How does a binder grip a surface that is mostly greasy but interrupted by polar groups? This site on the hydrogenase maturation protein HypC, from Gammaproteobacteria, mixes leucines and an isoleucine with histidine, glutamine and aspartate. Burying the hydrocarbon is favorable, but burying a polar group without a partner has a cost.

The target: MCLAIPMKIIELSNNIANCEAAGVRREVSVQLLLDQTIEVGDYILVHLGYAIQKIPAPDAVASRKTYDDMRAALALSKSPRRGKDHA

The starting binder, a nanobody: DVQLVESGGGLVQAGGSLRLSCAASGFTSSTLLMYWGRQAPGKGREWVSGILAKSGRTAYASSVKGRFTISRDNAKNTLYLQMNNLKPEDTALYYCAKFEYPGGIYIDYWGQGTQVTVSS

Predicted starting complex, target first:
């Protein structure tokens, strides 16, 4: 069980979104969401290089804050370890 | 609680076909995605095909598009992968998986997999 960070769409071209989270950019396939309106600035949940759902902005912001708080707490206690959630 | 049990693997000659099944228990309204992955010896895990629980929209990795078809029987909570025109490169352990996102928590469940071996 892992915490996932919603990614923000920075650029969108055809079936590929360039997305950002936590200072990292990734190209993501949006094949699964072509039946929806997707725009630059939208937040998406990404799994293994594929966008699976749009996330409302308030929910995405809350999720990113929870993640940031958890990382800050781990940094204060010991060496943090990052899982392979998105590889 | 949640179980994913794959079946239908085996040994097949190149050019042949197999149909994989995944019996899934515990499907809920929180399920977003069902998918197949595979892992070949000496290689990392590869995403093969997925289907969204709500819309039924599908996606395929480029290596299998046109040869594999994912489908789901909602009444039986069963996921299928029809594999046609199999190649030796398709040899791998195939596993099904379920992804849920209840309340901002990422949950991914995997089965143990079924072996597919394609001889040339």
């Amino acid at each position: 069980m892992c915490l996932a960070i919603p990614m923000k769409i920075i650029e969108l071209s055809n079936n590929i979104a360039n997305c950002e989270a936590a200072g990292v950019r990734r190209e993501v396939s949006v094949q699964l969401l072509l039946d929806q309106t997707i725009e630059v600035g939208d937040y998406i949940l990404v799994h293994l290089g594929y966008a699976i759902q749009k996330i409302p902005a308030p929910d995405a912001v809350a999720s990113r804050k929870t993640y940031d708080d958890m990382r800050a707490a781990l940094a204060l206690s010991k060496s943090p370890r990052r899982g392979k959630d998105h590889a | 609680d949640v179980q994913l049990v794959e079946s239908g693997g085996g040994l097949v000659q190149a050019g042949g076909s197999l149909r994989l099944s995944c019996a899934a228990s515990g499907f809920t309204s929180s399920t977003l995605l069902m998918y197949w992955g595979r892992q070949a010896p000496g290689k990392g895990r590869e995403w093969v095909s997925g289907i969204l629980a709500k819309s039924g929209r599908t996606a395929y990795a480029s290596s299998v598009k046109g040869r594999f078809t994912i489908s789901r029987d909602n009444a039986k909570n069963t996921l299928y992968l029809q594999m046609n025109n199999l190649k030796p490169e398709d040899t791998a352990l195939y596993y099904c998986a379920k992804f849920e996102y209840p309340g901002g928590i990422y949950i991914d469940y995997w089965g143990q997999g079924t072996q597919v071996t394609v001889s040339s």

Every structure and outcome here is computed by a model, and no binding has been measured. Numbering runs sequentially along each chain, not by an antibody scheme. Each round mutates the parent, the best design so far, and only improvements carry forward.

Round 1: What does Y35R do in CDR1, where Tyr35 hydrogen-bonds to target His47 and rests against it and Leu48?

Prediction: Binding is about the same. Arg35 keeps the hydrogen bond and the Leu48 contact, which may make it an adequate substitute here.

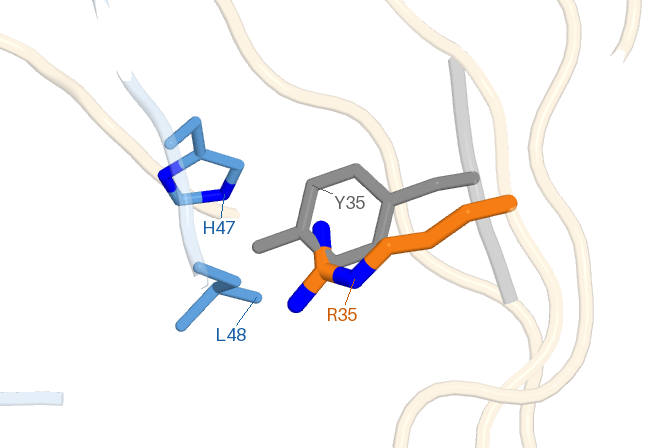
Y35R beside target His47 and Leu48, with the old side chain gray, the new one orange and target residues blue. Dashes in these pictures mark polar contacts in a single prediction; the discussion ignores those that don't recur across predictions.

Round 2: What about Y35W, R57L and Y106R together? Tyr35 meets target His47 and Leu48, CDR2's Arg57 meets target Leu32, Leu34 and Asp35, and CDR3's Tyr106 lies along target Cys2 to Ala4.

Prediction: The variant is predicted to bind more weakly. The model cannot place it reliably, so contacts offer no explanation.

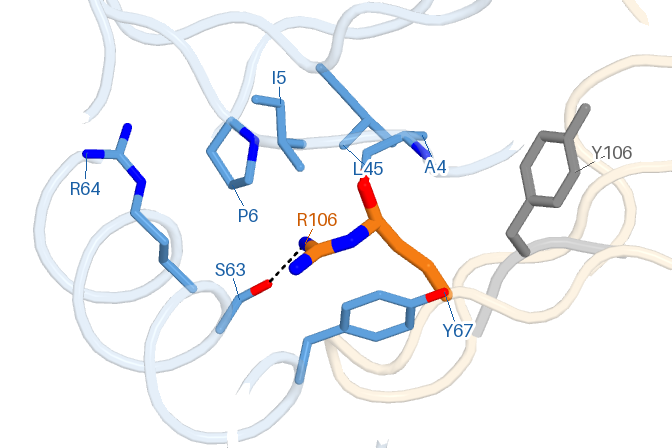
Y106R near target Ala4, Leu45 and Tyr67.

Round 3: How does R57K fare, with Arg57 lying across target Leu32, Leu34 and Asp35?

Prediction: Little changes. Lys57 retains only the Leu32 contact, suggesting that the others add little.

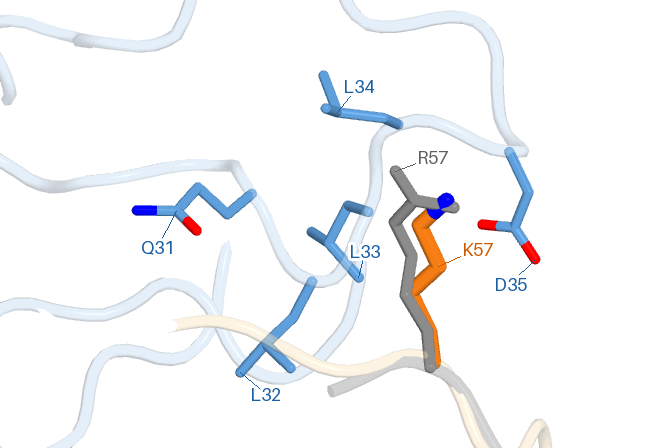
R57K by the target loop from Gln31 to Asp35.

Round 4: What follows from R57Q, F99L and I107Q? Arg57 sits on that same loop. In CDR3, Phe99 covers target Leu45, His47 and Ile52, while Ile107 grazes target Met1.

Prediction: This design is predicted to bind more tightly and becomes the parent. Gln57 contacts target Leu32 and Asp35, Leu99 keeps His47, and Gln107 brushes Lys84. The binder shifts, and its Ile105 leaves target Met1. These sparser contacts do not explain the gain, and no single mutation can claim it.

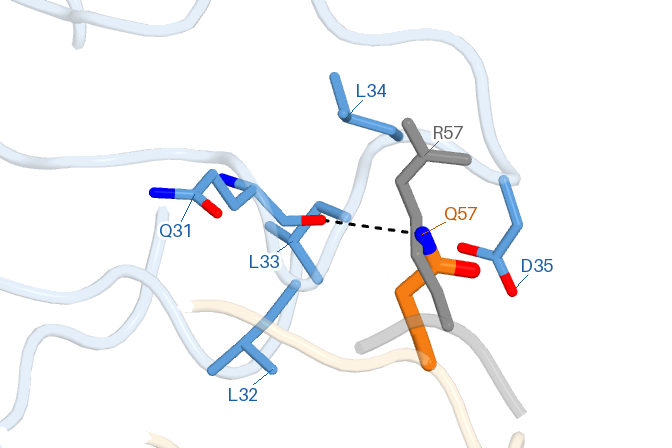
R57Q with target Leu32, Leu34 and Asp35.

Round 5: What does D108S do in CDR3, where Asp108 rests against target Cys2?

Prediction: The nanobody is predicted to bind far more weakly. Ser108 hydrogen-bonds to the Cys2 backbone, but the binder moves and its Gln57 loses target Asp35. The rearrangement may cost more than the bond returns.

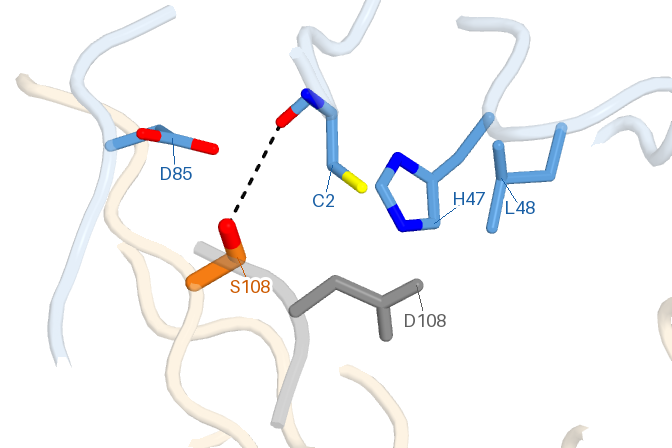
D108S near target Cys2 and His47.

Round 6: How does L99Y play out, given that Leu99 touches target His47?

Prediction: Binding holds level. Tyr99 adds target Ile52, and a shift brings binder Asp108 against His47. A ring apparently fits here without offering an advantage.

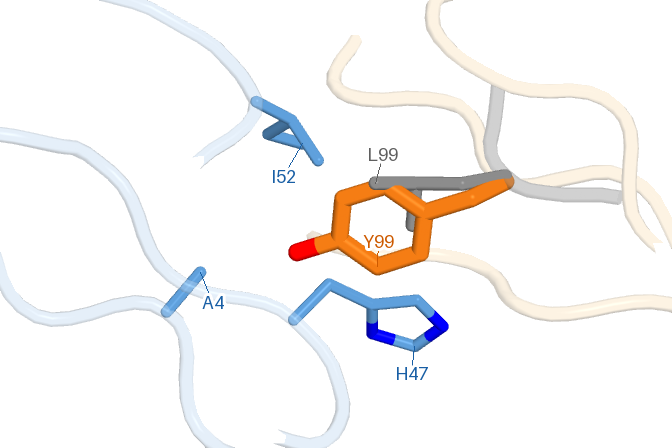
L99Y with target His47 and Ile52.

Round 7: What comes of L32T, L52K and D108L? Binder Leu32 in CDR1 touches target Ile52, binder Leu52 in CDR2 touches target Leu32 and Ile52, and Asp108 meets target Cys2.

Prediction: There is no clear difference. Thr32 and Leu108 only skim the target, while Lys52 keeps target Leu32 and hydrogen-bonds to the Ile52 backbone. In the altered pose, binder Leu33 and Trp47 reach target Leu32, and Ser55 hydrogen-bonds to target Asp35. Gains and losses may cancel.

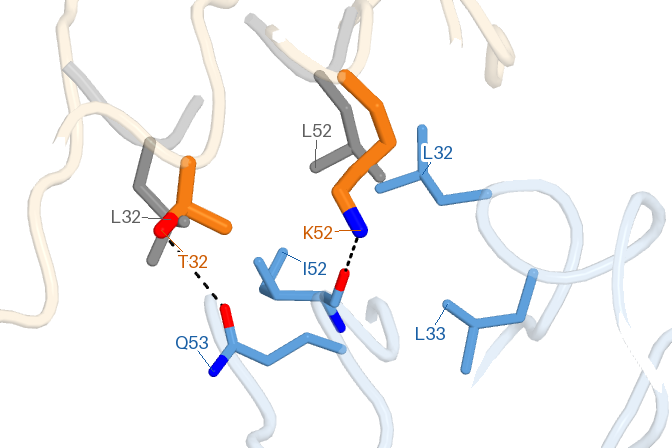
L52K and L32T near target Leu32, Ile52 and Gln53.

Round 8: What happens with L99V, I105K and Q107K in CDR3? Leu99 contacts target His47, Ile105 contacts target Met70, and Gln107 just reaches target Lys84.

Prediction: Much weaker binding is expected, with no dependable placement. The shorter valine or the added positive charges could be responsible.

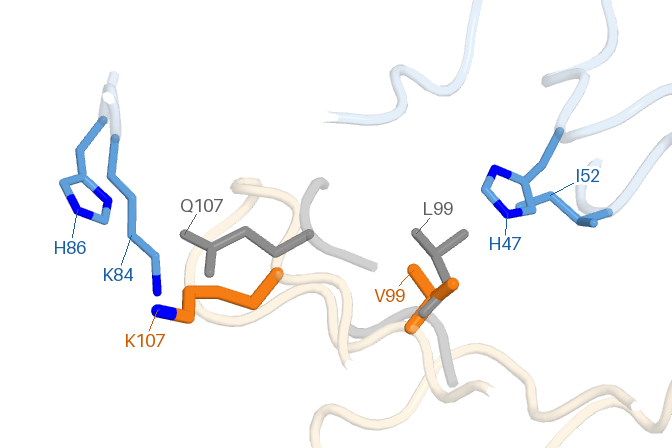
L99V and Q107K overlaid on the parent's pose, near target His47, Ile52 and Lys84.

Round 9: And Q57R, I105E and Q107Y? Gln57 meets target Leu32 and Asp35, with Ile105 on target Met70 and Gln107 grazing Lys84.

Prediction: This combination is predicted to bind far more weakly. Arg57 spans target Gln31, Leu32, Leu34 and Asp35, and Glu105 and Tyr107 both meet target Met1. A carboxylate beside greasy methionine may be costly, though that effect is not isolated.

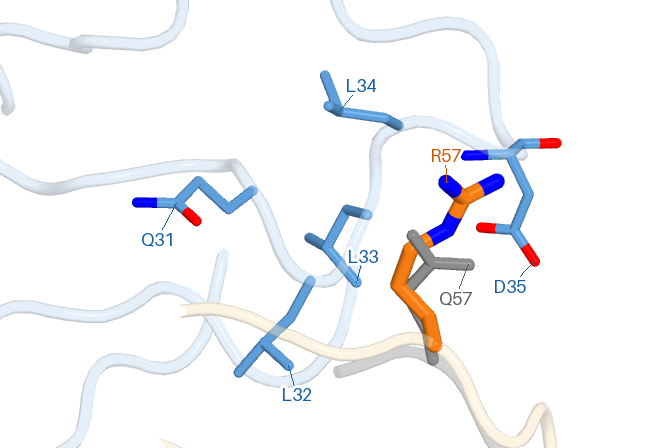
Q57R alongside target Gln31 to Asp35.

Round 10: What do Y35D, P102G and I105L do? Tyr35 leans on target Leu48 and Ile105 on target Met70, while CDR3's Pro102 has no consistent partner.

Prediction: Modelled binding weakens sharply, and the pose is uncertain. A charge beside Leu48 or a floppier loop could each contribute.

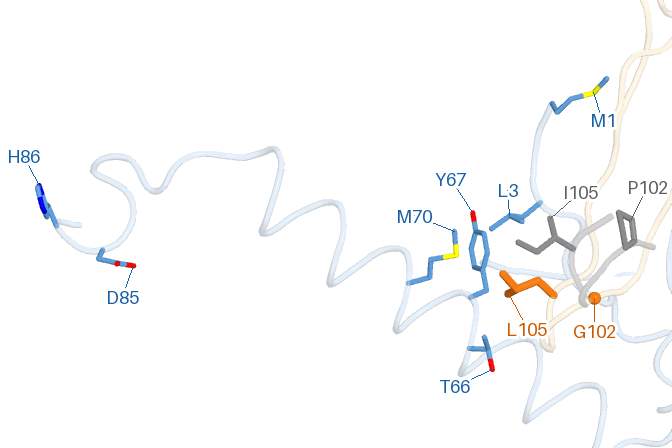
I105L and P102G near target Met1, Leu3 and Met70.

Round 11: What is the effect of I105V, which trims the side chain touching target Met70?

Prediction: Binding stays about level. Val105 has no lasting contact, so the Met70 interaction seems dispensable.

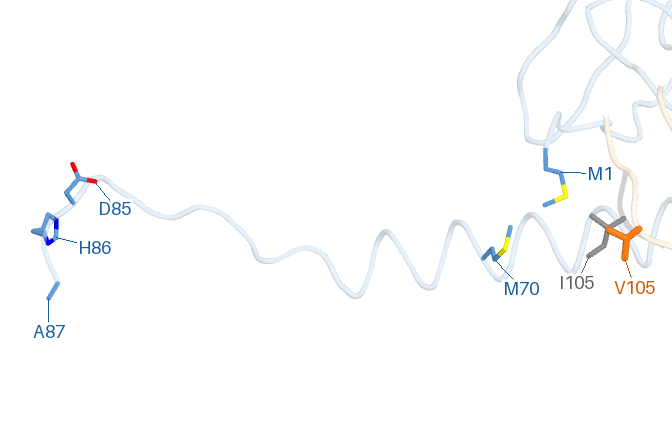
I105V with target Met1 and Met70.

Round 12: How about L32F, G50T and Y106S? Binder Leu32 touches target Ile52, CDR2's Gly50 grazes target Leu32, and Tyr106 covers target Ala4 and Leu45.

Prediction: The trio is predicted to bind much more weakly, and no trustworthy pose emerges. Loss of the ring at 106 or crowding at the other positions are plausible causes.

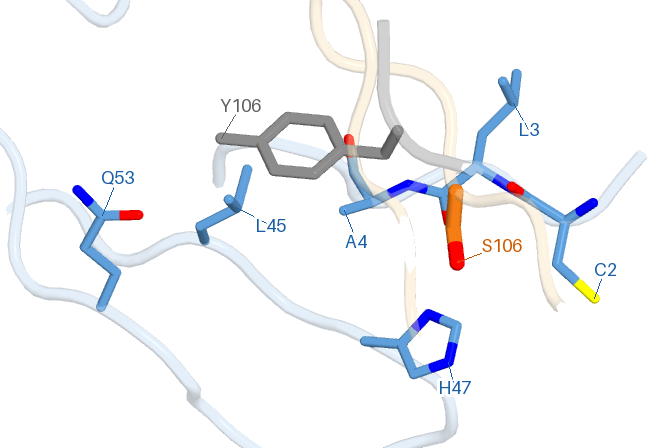
Y106S overlaid on the parent's pose, near target Cys2, Ala4 and Leu45.

Round 13: What does Q107V change, where Gln107 lightly touches target Lys84?

Prediction: Essentially nothing in binding strength. The binder resettles with Val107 and Ile105 against target Met1, apparently without net benefit.

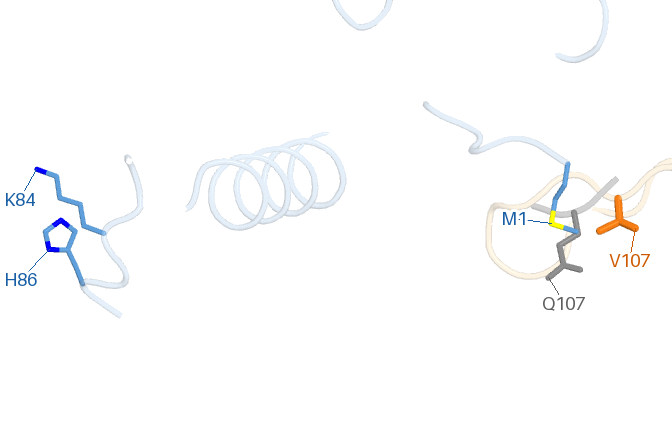
Q107V near target Met1 and Lys84.

Round 14: And Q107S, at that same glancing contact with target Lys84?

Prediction: The variant is on a par with the parent. Ser107 finds no stable partner, suggesting that the glutamine contributes little.

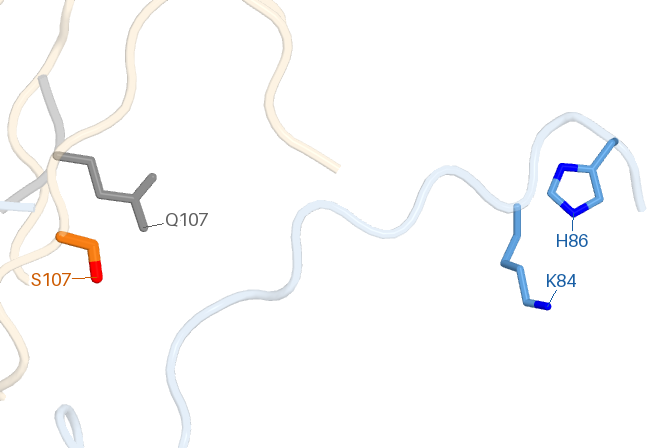
Q107S near target Lys84 and His86.

Round 15: What happens when Y106F removes the hydroxyl from the ring lying on target Ala4 and Leu45?

Prediction: The design is predicted to bind more tightly and takes over as parent. The pose adjusts, and Phe106 keeps those contacts, adds target Cys2, Val46 and His47, and forms a backbone-to-backbone hydrogen bond with Cys2. With no hydroxyl to satisfy, the ring probably settles better into this largely nonpolar patch.

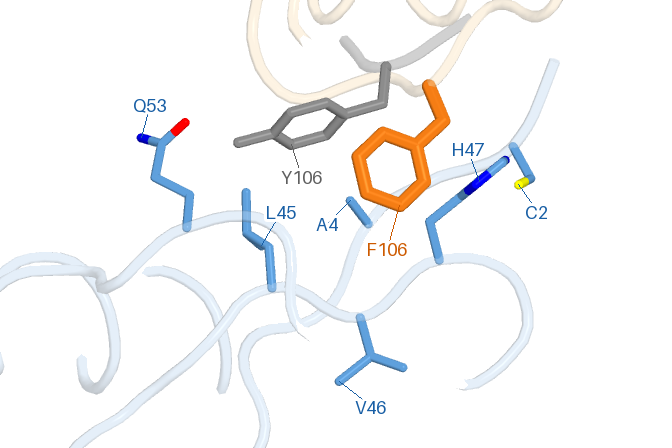
Y106F among target Cys2, Ala4, Leu45, Val46 and His47.

Round 16: How does Y35R fare in this parent, where Tyr35 rests on target His47 and Leu48?

Prediction: It is predicted to bind far more weakly, with no reliable structure to show why. The same mutation is neutral in round 1, so tolerance for arginine seems to depend on the surrounding interface.

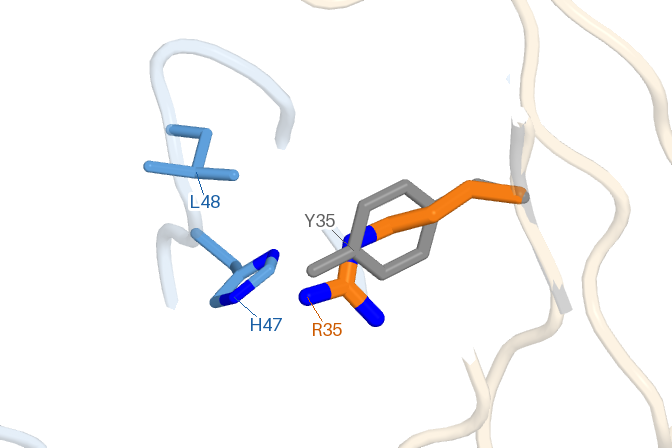
Y35R overlaid on the parent's pose, beside target His47 and Leu48.

Round 17: What does Q107I do, now that Gln107 lies against target Met1?

Prediction: Restoring the original isoleucine is predicted to tighten binding, and the mutation is kept. Ile107 stays on Met1, and binder Ile105 gains target Leu3. Hydrocarbon likely suits the methionine in this pose. Valine's lack of effect in round 13 may reflect its smaller size or the different parent.

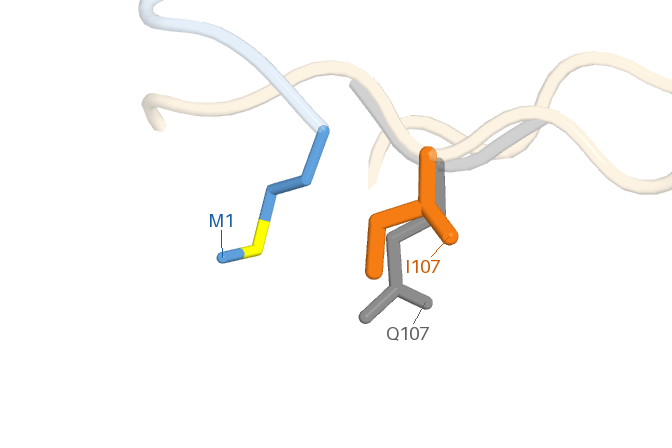
Q107I against target Met1.

The best design is this last one, which differs from the start by R57Q, F99L and Y106F. It is predicted to bind far more tightly than the starting nanobody, with moderate confidence in the modelled interface.

Its sequence: DVQLVESGGGLVQAGGSLRLSCAASGFTSSTLLMYWGRQAPGKGREWVSGILAKSGQTAYASSVKGRFTISRDNAKNTLYLQMNNLKPEDTALYYCAKLEYPGGIFIDYWGQGTQVTVSS

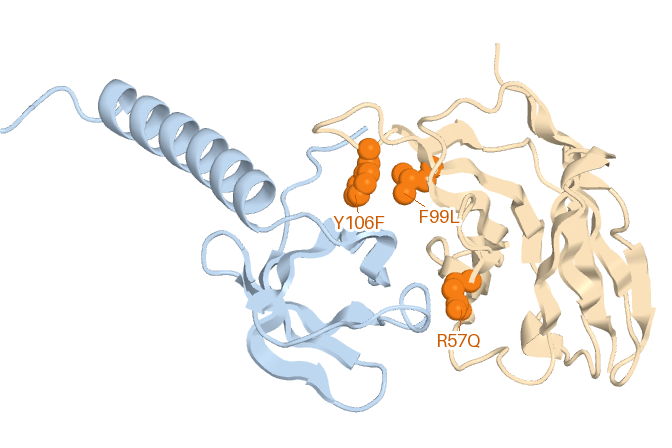
The final complex, with the target pale blue, the binder pale orange and the side chains changed by R57Q, F99L and Y106F as orange spheres.

So what does HypC want from a binder? The predictions favor a hydrophobic CDR3 laid along its N-terminus, with backbone hydrogen bonds from binder Gly104 and Phe106 to target Ala4 and Cys2. Phenylalanine at binder position 106 has direct support, as does isoleucine at 107 alongside it. Position 99 accepts leucine or tyrosine against target His47.

Elsewhere, the modelled interface puts binder aromatics Tyr35 and Trp47 on target Leu48, and surrounds target Leu32 with binder Leu33, Leu52, Ala59 and a long polar side chain at 57. Binder Asp108 gives target His47 a hydrogen-bonding partner.

The predictions disfavor serine at 108 and, in the later interface, arginine at 35. Combinations that put a charge at 105 or remove the ring at 106 also fare poorly, though the blame cannot be pinned on one mutation. Extra contacts alone do not guarantee tighter predicted binding, and a mutation tolerated in one parent needs checking again in the next.